The antibody Fv covered a patch of strands and loops on a CUB domain of human cubilin, a surface mixing exposed hydrophobic side chains with histidines and other polar groups.

Target: CGGHILTSSFDTVSSPRFPANYPNNQNCSWIIQAQPPLNHITLSFTHFELERSTTCARDFVEILDGGHEDAPLRGRYCGTDMPHPITSFSSALTLRFVSDSSISAGGFHTTVTAS

Starting Fv: VH: QVQLQQSGADLVRPGASVKLSCTASGFSLTTDDIHWVKQRPEQGLEWIGRIFARIGLSKYAPKFQDKATLTADTSSNTAYLQLSSLTSEDTAVYYCGRMGPSQSWGQGTTLTVSS VL: DIVMTQSQKLMSTSVGDRVSITCKASQIVNDLIAWYQQKPGQSPKPLIYLASYRLTGVPDRFTGSGSGTDFTLTINNVQSDDLADYFCLQVLSLADTFGAGTKLELK

The predicted pose of the binder on its target:
Amino acid sequence: CGGHILTSSFDTVSSPRFPANYPNNQNCSWIIQAQPPLNHITLSFTHFELERSTTCARDFVEILDGGHEDAPLRGRYCGTDMPHPITSFSSALTLRFVSDSSISAGGFHTTVTAS
Amino acid sequence: QVQLQQSGADLVRPGASVKLSCTASGFSLTTDDIHWVKQRPEQGLEWIGRIFARIGLSKYAPKFQDKATLTADTSSNTAYLQLSSLTSEDTAVYYCGRMGPSQSWGQGTTLTVSS
Amino acid sequence: DIVMTQSQKLMSTSVGDRVSITCKASQIVNDLIAWYQQKPGQSPKPLIYLASYRLTGVPDRFTGSGSGTDFTLTINNVQSDDLADYFCLQVLSLADTFGAGTKLELK
């Protein structure tokens, strides 16, 4: 799971096995890059259901502004609190999905647009 | 540790061309775009353009469209700025960097164009 | 091209003061602006992105505000280490553009 996505207009990203429940012990990372001359990536979630935990320490989606390891954190989400649409400042976003050893849920589905 | 190391100062004659380098360590150039910025002595910052090294595509500010050429060599993890038909207006410090939320900027290369 | 106007070229202040540096875009740029600090002989250092988000390691006394076309960098409790040039940058459209800069100096 994970990888590099070069987006020229529209793409989607989903949890593994979506729309089925996601597997345990996942650590997926997608680097989503806007294809030039486009400058920004917007994520718009259409489904979001992860195991809820305090500070989203167990199962979570984490969004970073940029494609590198030290990109600034934009947000970290779990439970059913669907993220509002997120537009990158840089030309890329990183979407990380982590699940622990137990308890899974319906996962997530997001649209990806470049602008 | 993330670093961008730029080539050393250069002194060139009008009409010549020059190629400035920017070598990344601690991260891959394929994970984000590399930006180039010009600063004339005691003047502000001018954005030259950016390159998406993974696919070799570049975008330029209109002022630099016919002056600058951005390239990259992913095998050596190095980005390049080539400046052509040099004039005294090209005398400046040139910076490479990961712009926006990223904190990685090169130390700058001083270019002097003198008759 | 989107022009970013920093109307004050030079601002004089005292340690401990509150300073506001402004930047106006020639068209709506939403929140796609950043603020940079540059000290003499140094590379530019990003402070704020998305109009109001501080980068890691930037002191809390730096705050960004505004949206659309009018943006402000506020420095509370100015320190001598804050004496520098400050630039805004827009990244909305095809070519990024910087403001001309505002120099902050001691009275």

At the start, the heavy chain reached target His4, Leu6, the Pro36 loop, His68 and Asp70, while the light chain gathered around target His40 and Phe89. Numbering is sequential along each chain. All structures and binding effects here were computed, and none were measured. Each variant was made from the incumbent, the best design up to that point.

## Variant 1: heavy-chain 32

Heavy-chain Asp32 in CDR-H1, which hydrogen-bonded to target His68, was changed to Ser. The bottom line was poorer predicted binding, so Asp stayed. The variant could not be placed reliably on the target, but a shorter, uncharged side chain may have been a weaker partner for the histidine.

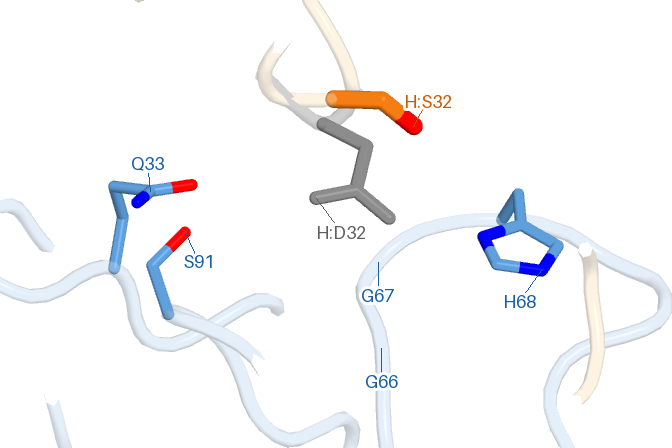
Heavy-chain Asp32 (gray) to Ser (orange), overlaid on the earlier pose, with target Gly66, Gly67 and His68 in blue. Throughout, dashed lines are the polar contacts of just the one model drawn; a bond that most other predictions lack is treated as absent in the text.

## Variant 2: heavy-chain 55

Heavy-chain Ile55 to Tyr replaced a CDR-H2 residue resting on target Leu6. The model indicated improved binding, making this the incumbent. Tyr kept Leu6 and added target Gln33, suggesting that the ring covered more of the strand surface. Heavy-chain Lys59 also gained a hydrogen bond to target Asn39.

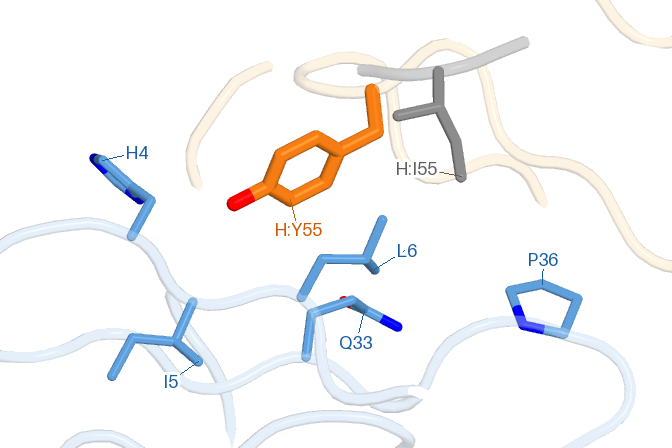
Heavy-chain Ile55 to Tyr, with target Leu6 and Gln33.

## Variant 3: light-chain 33

Light-chain Ile33 in CDR-L1, which only grazed target Phe89, became Leu. Predicted binding was about the same, and Ile was retained. Leu was equally peripheral, which probably explains the tie.

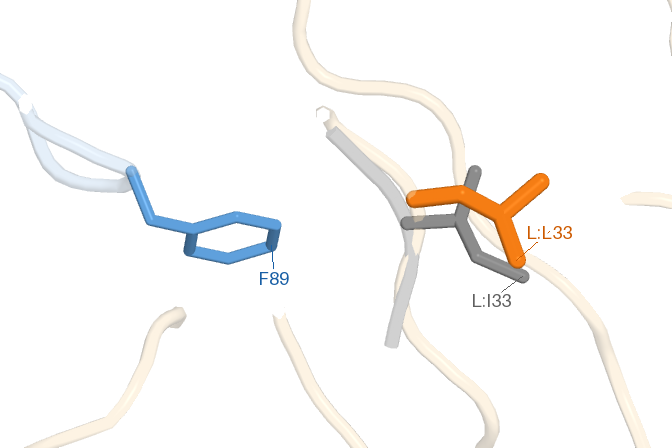
Light-chain Ile33 to Leu, with target Phe89.

## Variant 4: heavy-chain 31 and 58, light-chain 32

This variant combined heavy-chain Thr31 to Trp and Ser58 to Phe with light-chain Leu32 to Val. Thr31 had touched target His68, Ser58 had no consistent partner, and Leu32 lay against target His40 and Phe89. The changes hurt predicted binding badly and were dropped. With no dependable pose, contacts could not explain the loss, and no single change could be blamed.

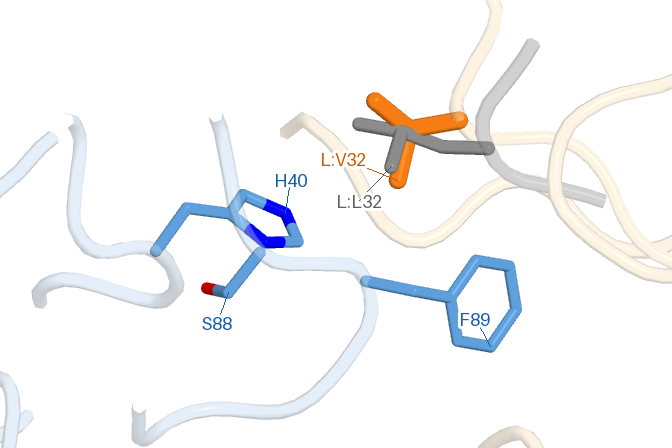
Light-chain Leu32 to Val, with target His40, Ser88 and Phe89.

## Variant 5: heavy-chain 31

Heavy-chain Thr31, against target His68, was changed to Asn. This likely beat the incumbent on predicted binding and was carried forward. Asn contacted target Ile31 and Gly67, and its backbone hydrogen-bonded to that of His68. A compact polar residue may have let CDR-H1 settle closer to this loop.

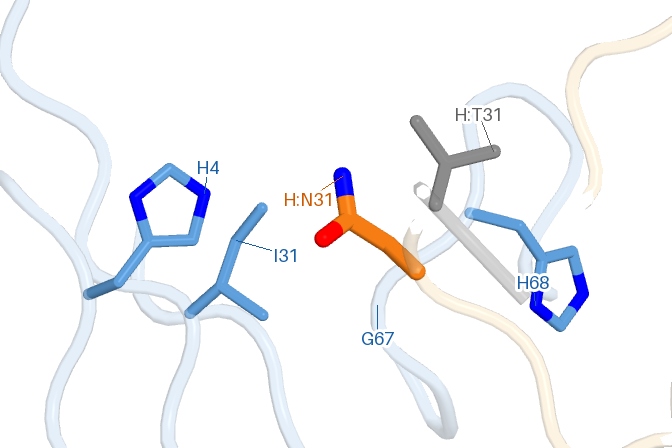
Heavy-chain Thr31 to Asn, with target Ile31, Gly67 and His68.

## Variant 6: heavy-chain 52

Heavy-chain Phe52 to Trp enlarged a CDR-H2 ring that by then sat on target Gln33. It was computed to be unfavorable for binding and was discarded. Trp contacted target Pro36 instead, while heavy-chain Asp33 and Arg50 lost hydrogen bonds to the backbones of target Ser91 and Leu38, respectively. The bulky indole may have displaced these polar neighbors.

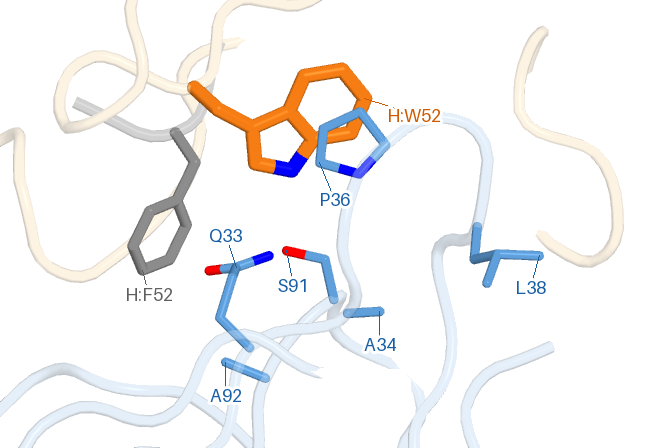
Heavy-chain Phe52 to Trp, with target Gln33, Pro36, Leu38 and Ser91.

## Variant 7: heavy-chain 52

Heavy-chain Phe52, still on target Gln33, next became Leu. The predicted result was improved binding, and Leu was kept. It also shifted to target Pro36, and heavy-chain Asp33 again lost its bond to the target Ser91 backbone. This time, however, Asp33 gained a hydrogen bond to Gln33, and heavy-chain Arg50 gained one to Ser91. The smaller residue perhaps left them room to rearrange in this background.

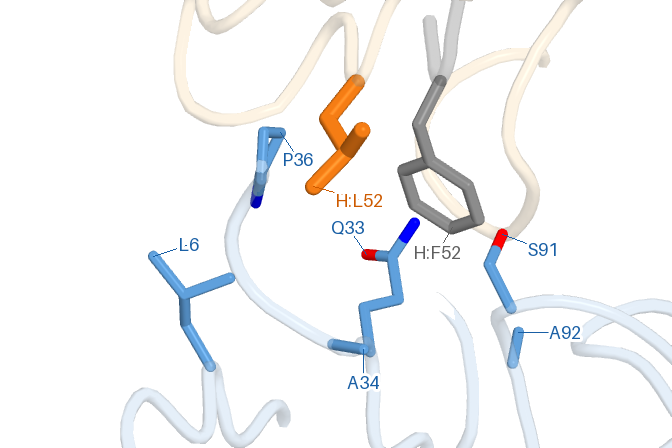
Heavy-chain Phe52 to Leu, with target Gln33, Pro36 and Ser91.

## Variant 8: heavy-chain 58, 100 and 101

Heavy-chain Ser58 to Ala, Gly100 to His and Pro101 to Val came together. Ser58 had skimmed target Pro36; in CDR-H3, Gly100 had skimmed target Phe89, and Pro101 contacted target Asp65 and Pro72. The model returned improved binding, and all three were kept. Ala58 and His100 remained marginal, while Val101 met Pro72 and Phe89. That hydrophobic match was a plausible contributor, although no change was isolated.

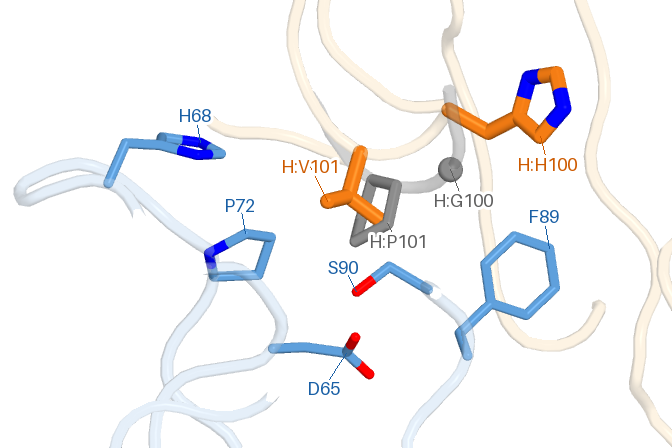
Heavy-chain Pro101 to Val and Gly100 to His, with target Asp65, Pro72 and Phe89.

## Variant 9: heavy-chain 32 and 55

Heavy-chain Asp32 to Gln was paired with heavy-chain Tyr55 to Phe. Asp32 had hydrogen-bonded to target His68 and the backbone of Gly67 and His68, while Tyr55 covered target Leu6. Predicted binding was weaker, and the incumbent stood. Phe retained Leu6, but Gln touched His68 without those bonds. Losing a carboxylate suited to backbone amides seemed the likelier cause, though the missing Tyr hydroxyl could have mattered.

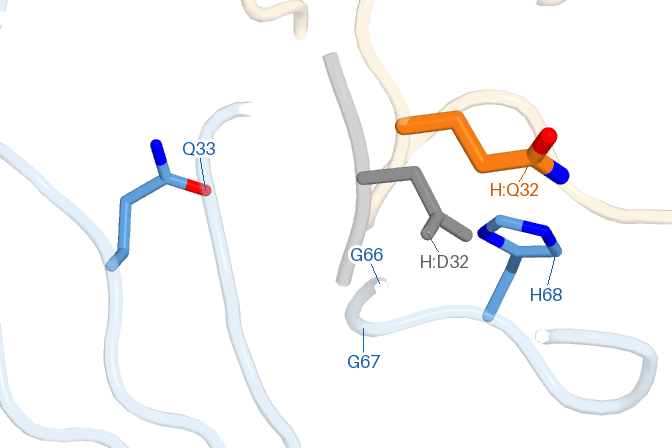
Heavy-chain Asp32 to Gln, with target Gly66, Gly67 and His68.

## Variant 10: heavy-chain 54, light-chain 32 and 93

Heavy-chain Arg54 to Lys accompanied light-chain Leu32 to Arg and Ser93 to Asn. Arg54 had hydrogen-bonded to target His4, Leu32 lay against target His40 and Phe89, and the Ser93 backbone bonded to target Asn39. The set severely hurt modelled binding and was dropped. All three replacements made only glancing contact. Putting a charge beside Phe89 may have been costly, but so may the lost hydrogen bonds.

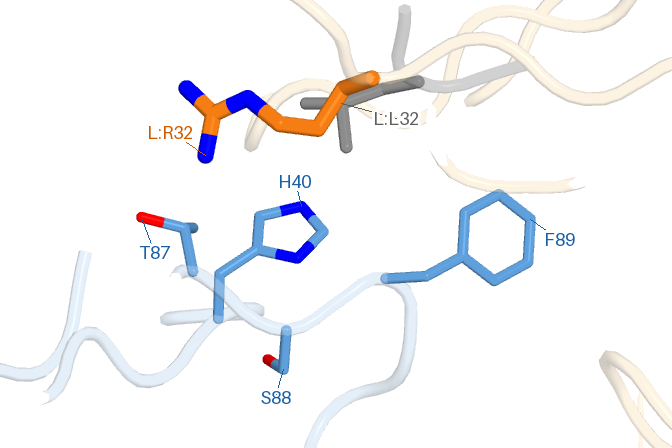
Light-chain Leu32 to Arg, with target His40, Thr87 and Phe89.

## Variant 11: heavy-chain 101

Heavy-chain Val101, seated on target Pro72 and Phe89, became Asp. Against the incumbent, this was predicted to lose heavily on binding, so Val stayed. Asp gave up both contacts and merely brushed target His68, probably because a carboxylate is costly to bury against nonpolar rings.

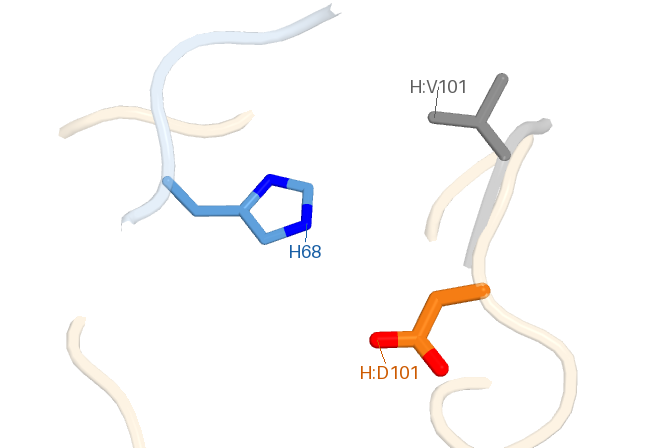
Heavy-chain Val101 to Asp, the old binder overlaid on the new pose, with target His68.

## Variant 12: heavy-chain 52

Heavy-chain Leu52, touching target Gln33 and Pro36, was returned to Phe. The reversal was roughly neutral for predicted binding, and Leu remained. Phe contacted target Gln33 and Ala92, while neighboring contacts were both gained and lost. Leu's earlier advantage therefore seemed to depend on the surrounding sequence.

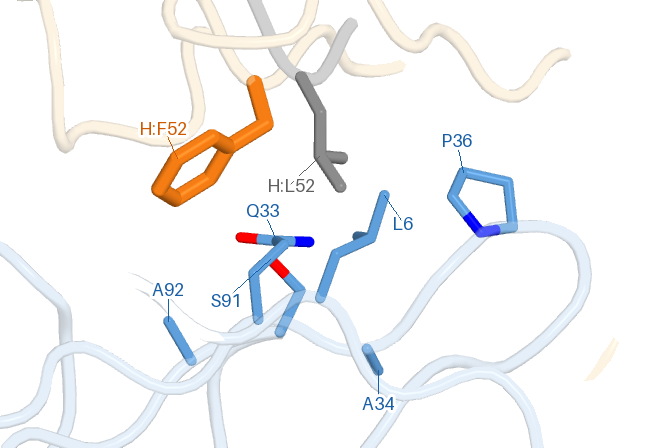
Heavy-chain Leu52 to Phe, with target Gln33, Pro36 and Ala92.

## Variant 13: heavy-chain 30

Heavy-chain Thr30 to His altered a CDR-H1 residue that scarcely reached target Gln33. The upshot was far poorer predicted binding, so Thr stayed. His found no stable partner, heavy-chain Asn31 lost target Ile31, and heavy-chain Arg50 lost its hydrogen bond to target Asn39. The damage was possibly indirect, through altered loop shape.

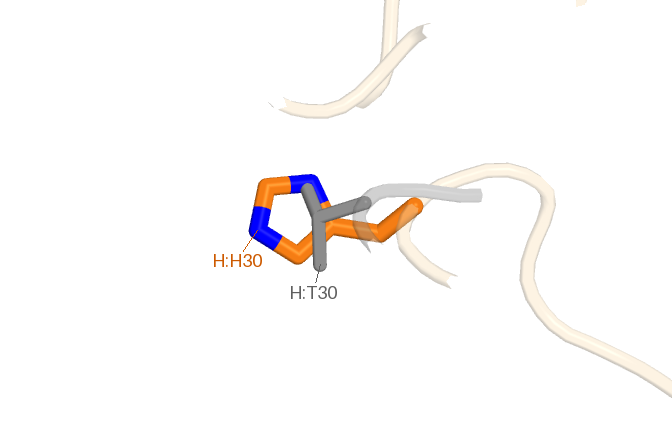
Heavy-chain Thr30 to His, with no target residue near enough to draw.

## Variant 14: heavy-chain 99, light-chain 50

Heavy-chain Met99 to Asn came with light-chain Leu50 to Phe. Met99 in CDR-H3 had contacted target Gly66 and Ser90, and Leu50 in CDR-L2 had contacted target Arg74 and Phe89. The model reported improved binding, and both were carried forward. Asn kept only Ser90, while Phe held Leu's partners and added target Thr87 and Ser88. Broader coverage may have helped, but neither change was tested alone.

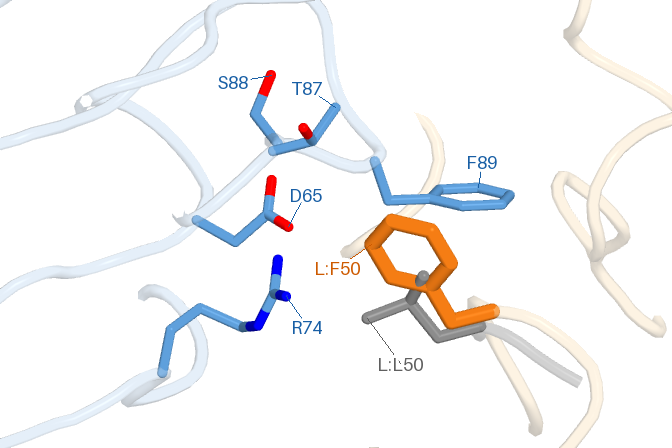
Light-chain Leu50 to Phe, with target Arg74, Thr87, Ser88 and Phe89.

## Variant 15: light-chain 50

Light-chain Phe50, spanning target Arg74 and Thr87 through Phe89, became Met. Computed binding was about the same, and Phe stayed. Met contacted only Arg74 and Phe89, suggesting that the ring's extra reach was dispensable and might not explain the preceding gain.

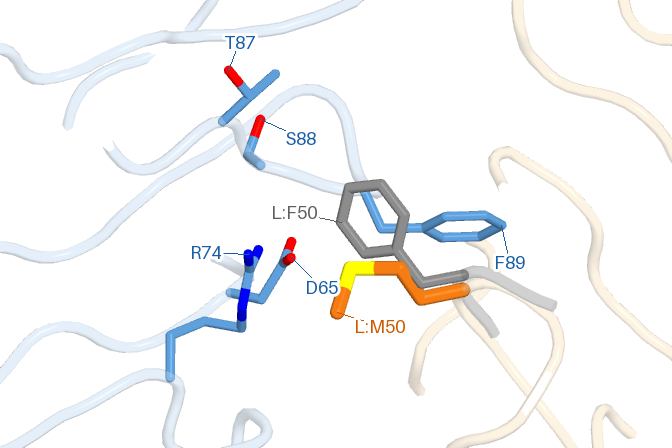
Light-chain Phe50 to Met, with target Arg74, Thr87, Ser88 and Phe89.

## The overall picture

Variant 14 was the best design, with far better predicted binding than the start and a confidently modelled interface. It carried heavy-chain Asn31, Leu52, Tyr55, Ala58, Asn99, His100 and Val101, plus light-chain Phe50.

Final Fv: VH: QVQLQQSGADLVRPGASVKLSCTASGFSLTNDDIHWVKQRPEQGLEWIGRILARYGLAKYAPKFQDKATLTADTSSNTAYLQLSSLTSEDTAVYYCGRNHVSQSWGQGTTLTVSS VL: DIVMTQSQKLMSTSVGDRVSITCKASQIVNDLIAWYQQKPGQSPKPLIYFASYRLTGVPDRFTGSGSGTDFTLTINNVQSDDLADYFCLQVLSLADTFGAGTKLELK

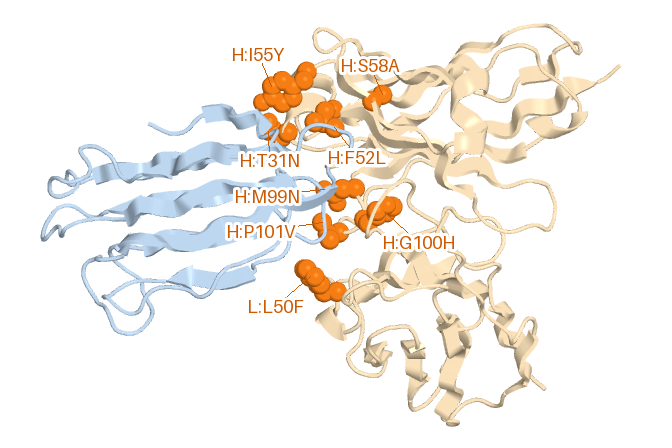
The final complex, with the target pale blue, the binder pale orange and changed side chains as orange spheres.

The predictions favored a hydrophobic enclosure around target Phe89 and neighboring Pro72, built from heavy-chain Val101 and light-chain Leu32, Tyr49 and either Phe or Met at 50. At the target's Gly67 to Asp70 loop, they favored polar partners on the heavy chain: compact Asn31, the hydrogen-bonding carboxylate of Asp32, and Arg98, whose salt bridge to Asp70 was never tested by substitution. In CDR-H2, they favored Tyr55 over target Leu6 and Leu or Phe at 52, alongside hydrogen bonds from Arg50, Arg54 and Lys59.

They argued against Ser at heavy-chain 32, Trp at 52, Asp at 101 and His at 30, even though that last position hardly touched the target. Replacing light-chain Leu32 also looked risky, although that evidence came only from combined changes.